Engineer: What is the target, and where is the site?

Analyst: It is a 3-isopropylmalate dehydratase from Burkholderiales, possibly just one domain. The site spans several helices and neighboring loops.

Engineer: Here is the target: MTNWIQQGNAHVLGDNVPHDGGMISFDKVIGRVIDPEELTPLLFKEVDPTLASRIGPGDFIVAGKNFLAGKAHNNALYALKALGVGILCESMGVRAYQGVYNLPVLCLKDCKDISHLIGDGDALQVNYQTGEVRNLSSGQDYSFSPMPTGVQSIIEQGGTLGMLTQHLKNNPQLGELA

And the starting 68-residue minibinder: MTKEEKQEEILEDFKEESKEYIDGLEKLAKKASGALRIFLEYFIELNKQVFSEELEQMKERFKKEDEQ

The predicted pose of the binder on its target:
Amino acid sequence: MTNWIQQGNAHVLGDNVPHDGGMISFDKVIGRVIDPEELTPLLFKEVDPTLASRIGPGDFIVAGKNFLAGKAHNNALYALKALGVGILCESMGVRAYQGVYNLPVLCLKDCKDISHLIGDGDALQVNYQTGEVRNLSSGQDYSFSPMPTGVQSIIEQGGTLGMLTQHLKNNPQLGELA
Amino acid sequence: MTKEEKQEEILEDFKEESKEYIDGLEKLAKKASGALRIFLEYFIELNKQVFSEELEQMKERFKKEDEQ
Repeated sequence: MTNWIQQGNAHVLGDNVPHDGGMISFDKVIGRVIDPEELTPLLFKEVDPTLASRIGPGDFIVAGKNFLAGKAHNNALYALKALGVGILCESMGVRAYQGVYNLPVLCLKDCKDISHLIGDGDALQVNYQTGEVRNLSSGQDYSFSPMPTGVQSIIEQGGTLGMLTQHLKNNPQLGELA
Repeated sequence: MTKEEKQEEILEDFKEESKEYIDGLEKLAKKASGALRIFLEYFIELNKQVFSEELEQMKERFKKEDEQ
């Protein structure tokens, strides 16, 4: 069962932060590294070299427009998944968002001005299902677009891998091919 | 570029990228058999529903921005 309500600290980034060369270095993308233990200490090194050491379980990446810009790779998202870190951003491209929710990683996109509304280090309570964000540090509450119900369903099923796993269980004759 | 022109471009880019993704999955499903094909057919339909919902949410958000 997905815990749609998360509480943690915000780590605020700007606009157009790419996956390749932003969230993680390009050599980890080329090497196709997805090991969370290898990736976690390297997160966002080219954006803010101090950030990886400050990210804790249940925290939030709060970004501006076009988060995970560029090629829709998802290597570093395995680190966020392992940490239980979610994403709040003003916008994200189609393919990037698919990579996020199919993994899954919790995300609210289309949060207008969120990187200017939330202070770096603020304590937040976020309801990913409803789009409600409470800033426990400032006392301000925000209501953003709720997560699409189809995306909620994919996340409840455990993303792409979870859906495949459940499909094989519900169709035992297909499980014999694994 | 006007606000409305930017919004329309965003919607069209979304539709084009969504269609390309679905088309790719459909090509894979046609080549697949057994368990993989059945899963891909389910996955395609689920993603179509997601894209439709996302598109409607984007249109609604743009409508609110135009109103204030």

Analyst: Every structure and outcome here is a model's prediction, and none is a laboratory measurement. The binder makes contact through two helices, mostly the second. Residues numbered above 68 are the target's. Each mutant is compared with the reference, the best design so far.

Engineer: Binder E53, on the second helix, rests against target P148 and T149, hydrogen-bonding to T149 and the backbone of T149 and G150. What does E53->R do?

Analyst: It is predicted to be damaging, leaving no reliable binding pose. Arginine is probably too long for this spot and cannot accept hydrogen bonds as glutamate does.

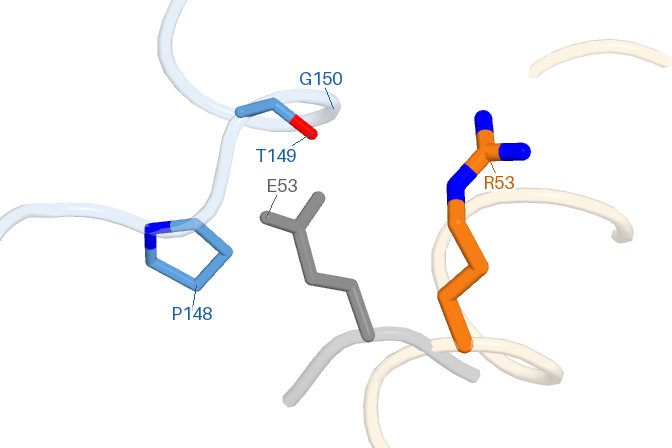
E53->R beside target P148, T149 and G150, with the old side chain gray, the new one orange and the target's residues blue. These views use one predicted model apiece and draw its polar contacts as dashes; only those that persist from model to model count as bonds in the text.

Engineer: On the first helix, E17 leans on target V94 and S18 grazes it. What about E17->Q with S18->P?

Analyst: That pair is predicted to be damaging, and the model cannot place the binder with confidence. Proline may disrupt the helix, though neither edit is seen alone.

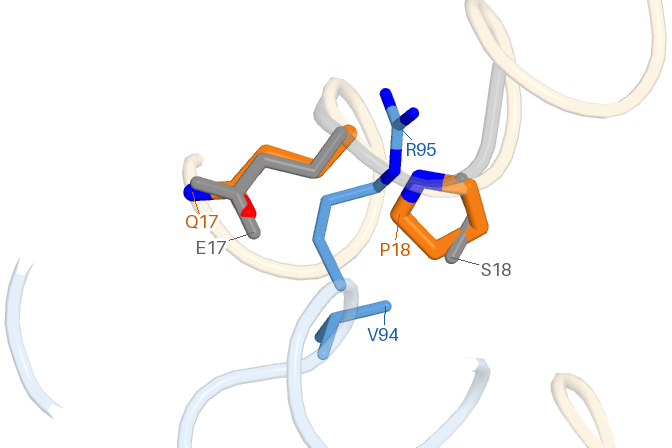
E17->Q and S18->P near target V94 and R95.

Engineer: I38, on the second helix, lies against target H167. How does I38->M fare?

Analyst: It is predicted to be tolerated, with no real change, so the reference stays. Methionine meets target L174 instead, apparently trading one contact for a comparable one.

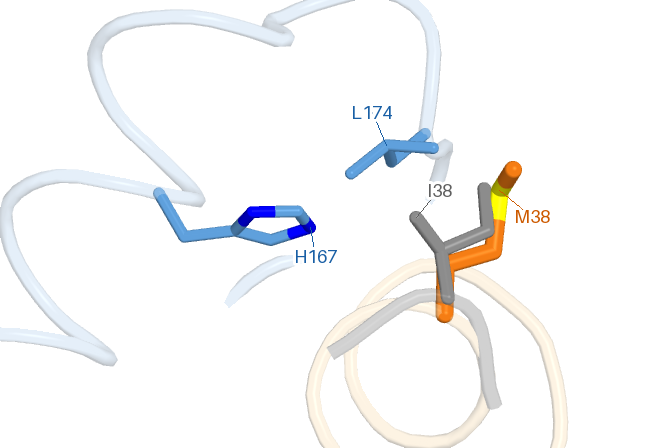
I38->M with target H167 and L174.

Engineer: F43 sits against target M163. And F43->L?

Analyst: The prediction is neutral: tolerated, but not kept. Leucine only brushes M163, suggesting that a smaller hydrophobic side chain suffices in this design.

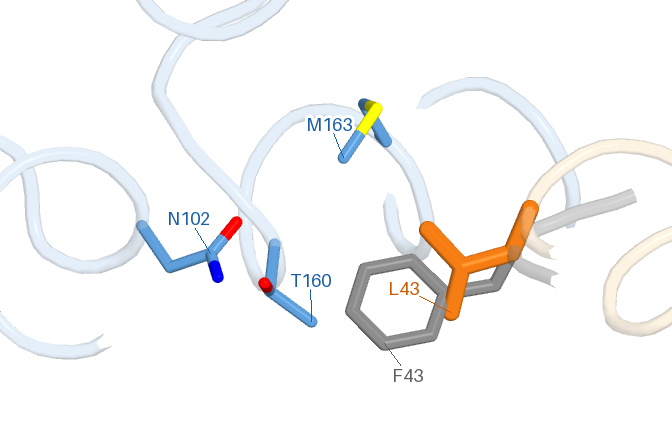
F43->L near target N102, T160 and M163.

Engineer: E54 touches target Y97 and P148 and forms a salt bridge with K109. What happens with E54->V?

Analyst: This mutant is predicted to be advantageous and becomes the reference. Valine keeps only the P148 contact, while binder V50 gains target Y101 and binder F51 loses Q98. A compact nonpolar group may suit this spot better than a charge that is costly to strip of water.

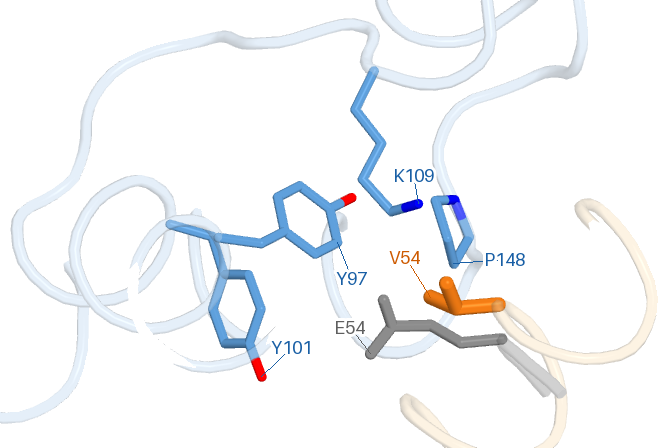
E54->V among target Y97, Y101, K109 and P148.

Engineer: E20, on the first helix, now has a salt bridge with target R95, and the terminal Q68 has no lasting contact. What of E20->Y with Q68->L?

Analyst: Together they are predicted to be severely damaging. Tyrosine rests on R95 without the charge pairing, L68 stays clear of the target, and binder F43 loses a contact with T160. The lost salt bridge may contribute, but the contacts hardly explain so large a drop.

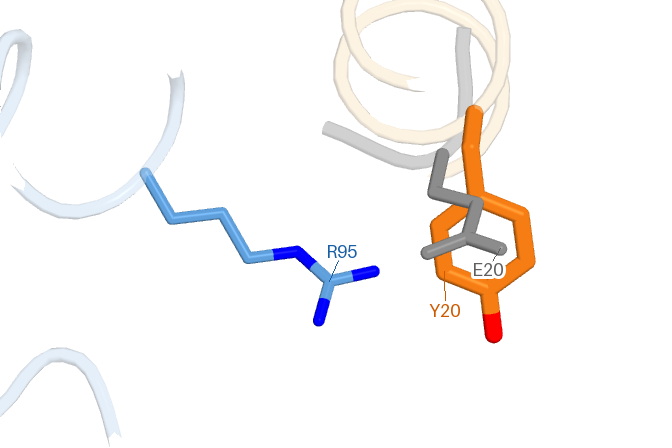
E20->Y beside target R95.

Engineer: F39 nestles against target M163, L164 and H167, while E53 holds P148 and T149. How about F39->R with E53->L?

Analyst: No dependable pose emerges, and the pair is predicted to be very damaging. Arginine brings charge to a largely hydrophobic patch, and leucine's side chain cannot hydrogen-bond to T149. Either could be responsible.

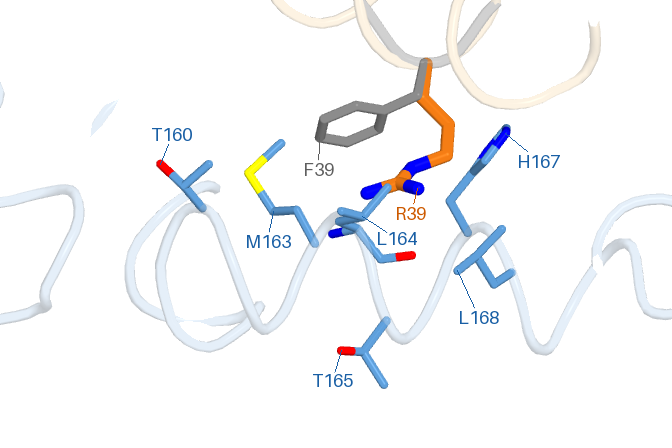
F39->R laid onto the reference's pose, near target M163, L164 and H167.

Engineer: What about F39->Y alone, against that same M163, L164 and H167 patch?

Analyst: In this reference it is predicted to be damaging. Tyrosine keeps those contacts and hydrogen-bonds to the backbone of target T160, but binder F43 loses T160. The hydroxyl may unsettle the neighboring packing here.

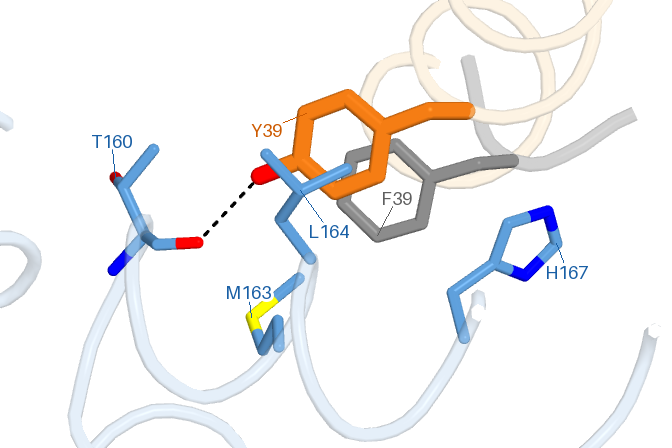
F39->Y with target T160, M163, L164 and H167.

Engineer: Q57 touches target S145 and hydrogen-bonds to the backbone of P146. What does Q57->T give?

Analyst: The edit is predicted to be damaging. Threonine merely skims target D110 and S145, probably being too short to reach the P146 backbone.

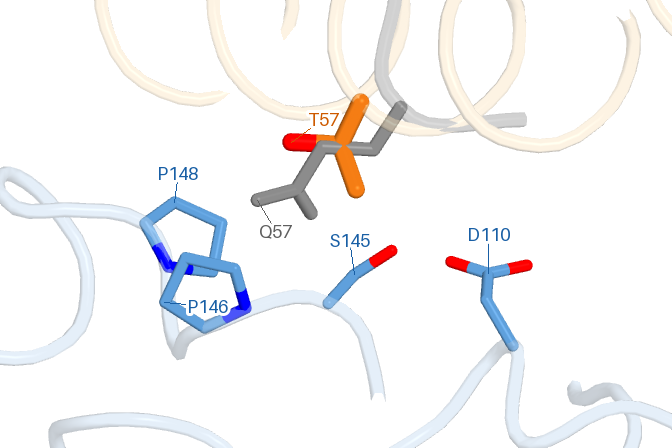
Q57->T near target D110, S145, P146 and P148.

Engineer: A35 touches target L174, and its backbone hydrogen-bonds to H167. F39 is still on its patch. And A35->L with F39->W?

Analyst: Their combined effect is predicted to be damaging. L35 keeps alanine's contacts and adds target N171 and Q173, but W39 loses M163 and binder F43 loses T160. Tryptophan may fit poorly, although the pair leaves the cause open.

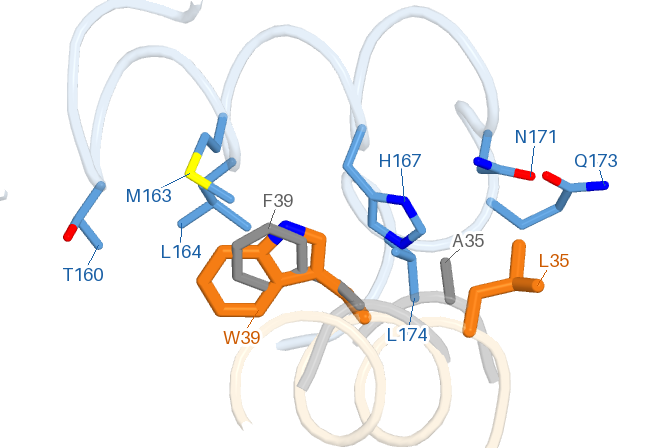
A35->L and F39->W near target M163, L164, H167, N171, Q173 and L174.

Engineer: L46 contacts target I154, and V50 contacts Y101, G150 and V151. What about L46->R with V50->I?

Analyst: This mutant is predicted to be advantageous, and both edits enter the reference. R46 hydrogen-bonds to target S153 and Q157 and lies along M163, while I50 keeps valine's contacts and picks up I154. Binder F39 gains T160 and Y42 gains H167, though the E20 salt bridge disappears. Plausibly isoleucine fills the nonpolar space while arginine reaches its polar rim, but neither earns the credit alone.

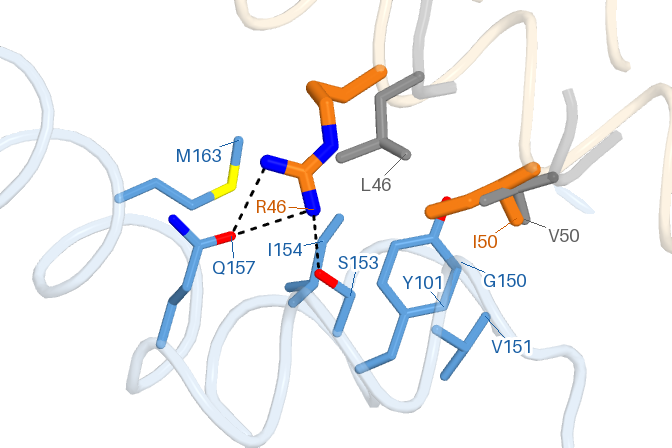
L46->R and V50->I with target Y101, G150, V151, S153, I154, Q157 and M163.

Engineer: E53 hydrogen-bonds to target T149 and G150, and M58 scarcely reaches K109 and D110. How do E53->Q and M58->Y fare?

Analyst: They are predicted to be advantageous together, and they carry forward in the new reference. Q53 preserves glutamate's hydrogen bonds, so shape and polarity seem to matter more there than charge. Y58 hydrogen-bonds to K109 and D110, which may anchor that loop, though its share is not isolated. Binder V54 shifts from P148 to K109, Y21 gains V94, Q57 gains S145, and I50 loses I154.

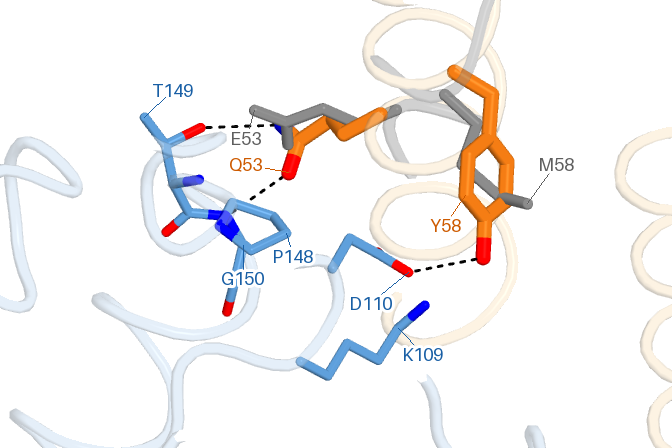
E53->Q and M58->Y near target K109, D110, P148, T149 and G150.

Engineer: A35 now only grazes target L174 and L177, and F39 meets L164, H167 and L168. What about A35->F with F39->Y?

Analyst: The pair is predicted to be tolerated, leaving the outcome and the reference unchanged. F35 reaches target L168, G175 and A178, and Y39 rests on T160 and L164. Binder F43 loses M163, and Y58 loses its bond to K109. The new packing may offset those losses, or this reference may accommodate tyrosine better.

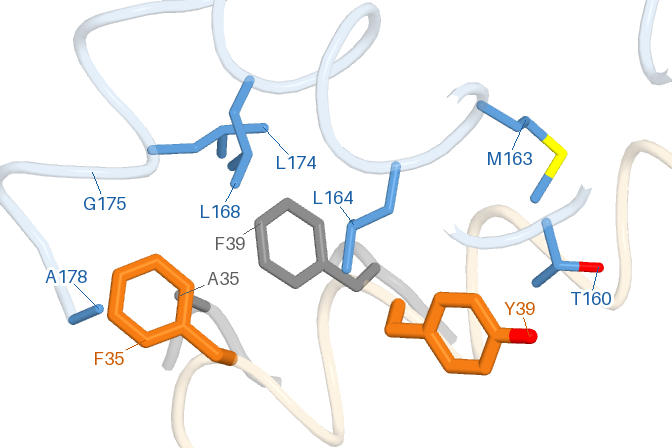
A35->F and F39->Y near target T160, L164, L168, G175 and A178.

Engineer: F43 currently spans target Q98, T160 and M163. What does F43->Q do?

Analyst: It is predicted to be damaging. Glutamine hardly meets M163, binder Y42 loses M163, and Y58 loses its K109 bond, although A35 gains L174. Since leucine is tolerated in an earlier reference, hydrophobic character probably matters more than the ring.

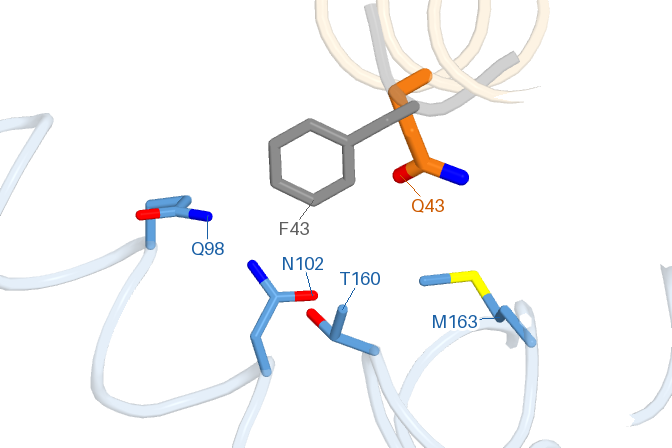
F43->Q near target Q98, N102, T160 and M163.

Engineer: Y21, on the first helix, covers target V94, R95 and Q98 and hydrogen-bonds to Q98. And Y21->L?

Analyst: That edit is predicted to be heavily damaging. Leucine still touches R95 and Q98 but loses V94 and the hydrogen bond. Distant contacts shift too: binder I38 loses L174, Y42 loses H167 and R46 loses Q157, while A35, I50 and R61 gain contacts. Tyrosine's ring and hydroxyl likely help seat the whole binder.

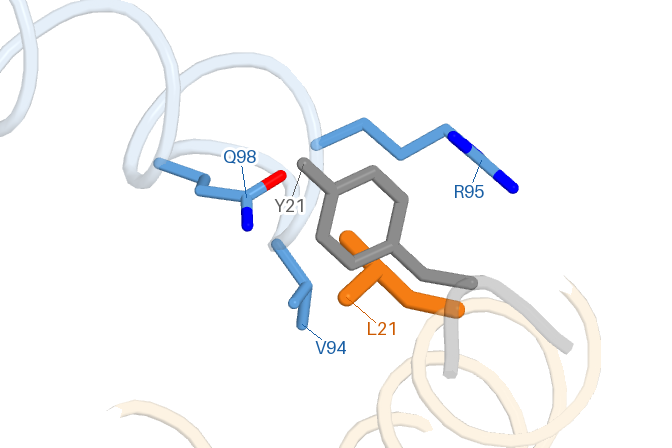
Y21->L with target V94, R95 and Q98.

Engineer: F39 lies on target L164, H167 and L168, while R46 bonds to S153 and Q157 and touches M163. What of F39->N with R46->M?

Analyst: The combination is predicted to be damaging. N39 loses H167, and M46 keeps only M163. Binder F43 also loses M163, and Y58 its K109 bond. Reduced hydrophobic cover and arginine's missing hydrogen bonds could each contribute.

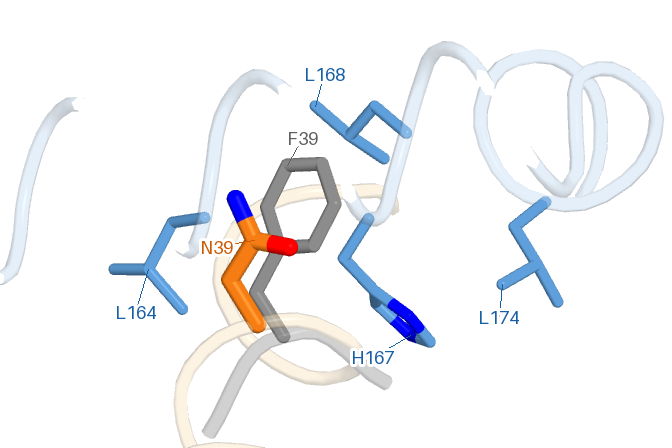
F39->N near target L164, H167, L168 and L174.

Engineer: Y42 rests on target M163 and H167. How does Y42->F fare?

Analyst: Removing the hydroxyl is predicted to be damaging. Phenylalanine keeps both contacts, but binder R46 loses its hydrogen bond to Q157. The hydroxyl may help indirectly, though the contacts do not show how.

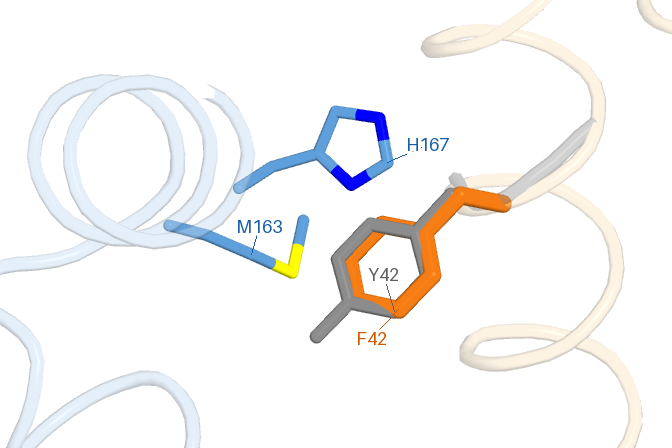
Y42->F beside target M163 and H167.

Engineer: Which design is best overall?

Analyst: The one carrying L46->R, V50->I, E53->Q, E54->V and M58->Y. It is predicted to be far better than the start, with a confidently modelled interface.

Its sequence is: MTKEEKQEEILEDFKEESKEYIDGLEKLAKKASGALRIFLEYFIERNKQIFSQVLEQYKERFKKEDEQ

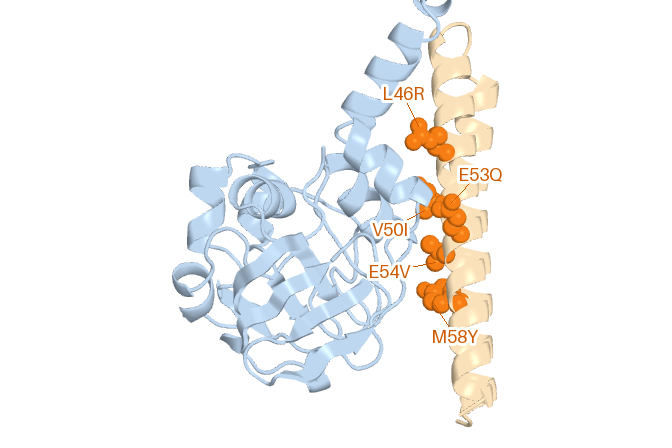
The whole final complex, with the target pale blue, the binder pale orange and the side chains that differ from the start as orange spheres.

Engineer: So what does this target want from a binder?

Analyst: On the binder's first helix, the predictions favor tyrosine at 21, against target V94, R95 and Q98. On the second, they favor phenylalanine at 39, tyrosine at 42 and a hydrophobic residue at 43, covering the target from T160 to L168. Further along, they favor small nonpolar side chains at 50 and 54, and polar groups with the right reach: arginine at 46 for target S153 and Q157, glutamine or glutamate at 53 for T149 and G150, glutamine at 57 for the P146 backbone, and tyrosine at 58 for K109 and D110. Support for the edits at 46, 50, 53 and 58 comes from pairs.

The predictions argue against leucine at 21, phenylalanine at 42, glutamine at 43, arginine at 53 and threonine at 57. Less directly, they discourage proline within the first helix and charged or small polar residues at 39. Extra contacts alone do not reliably improve the predicted interface.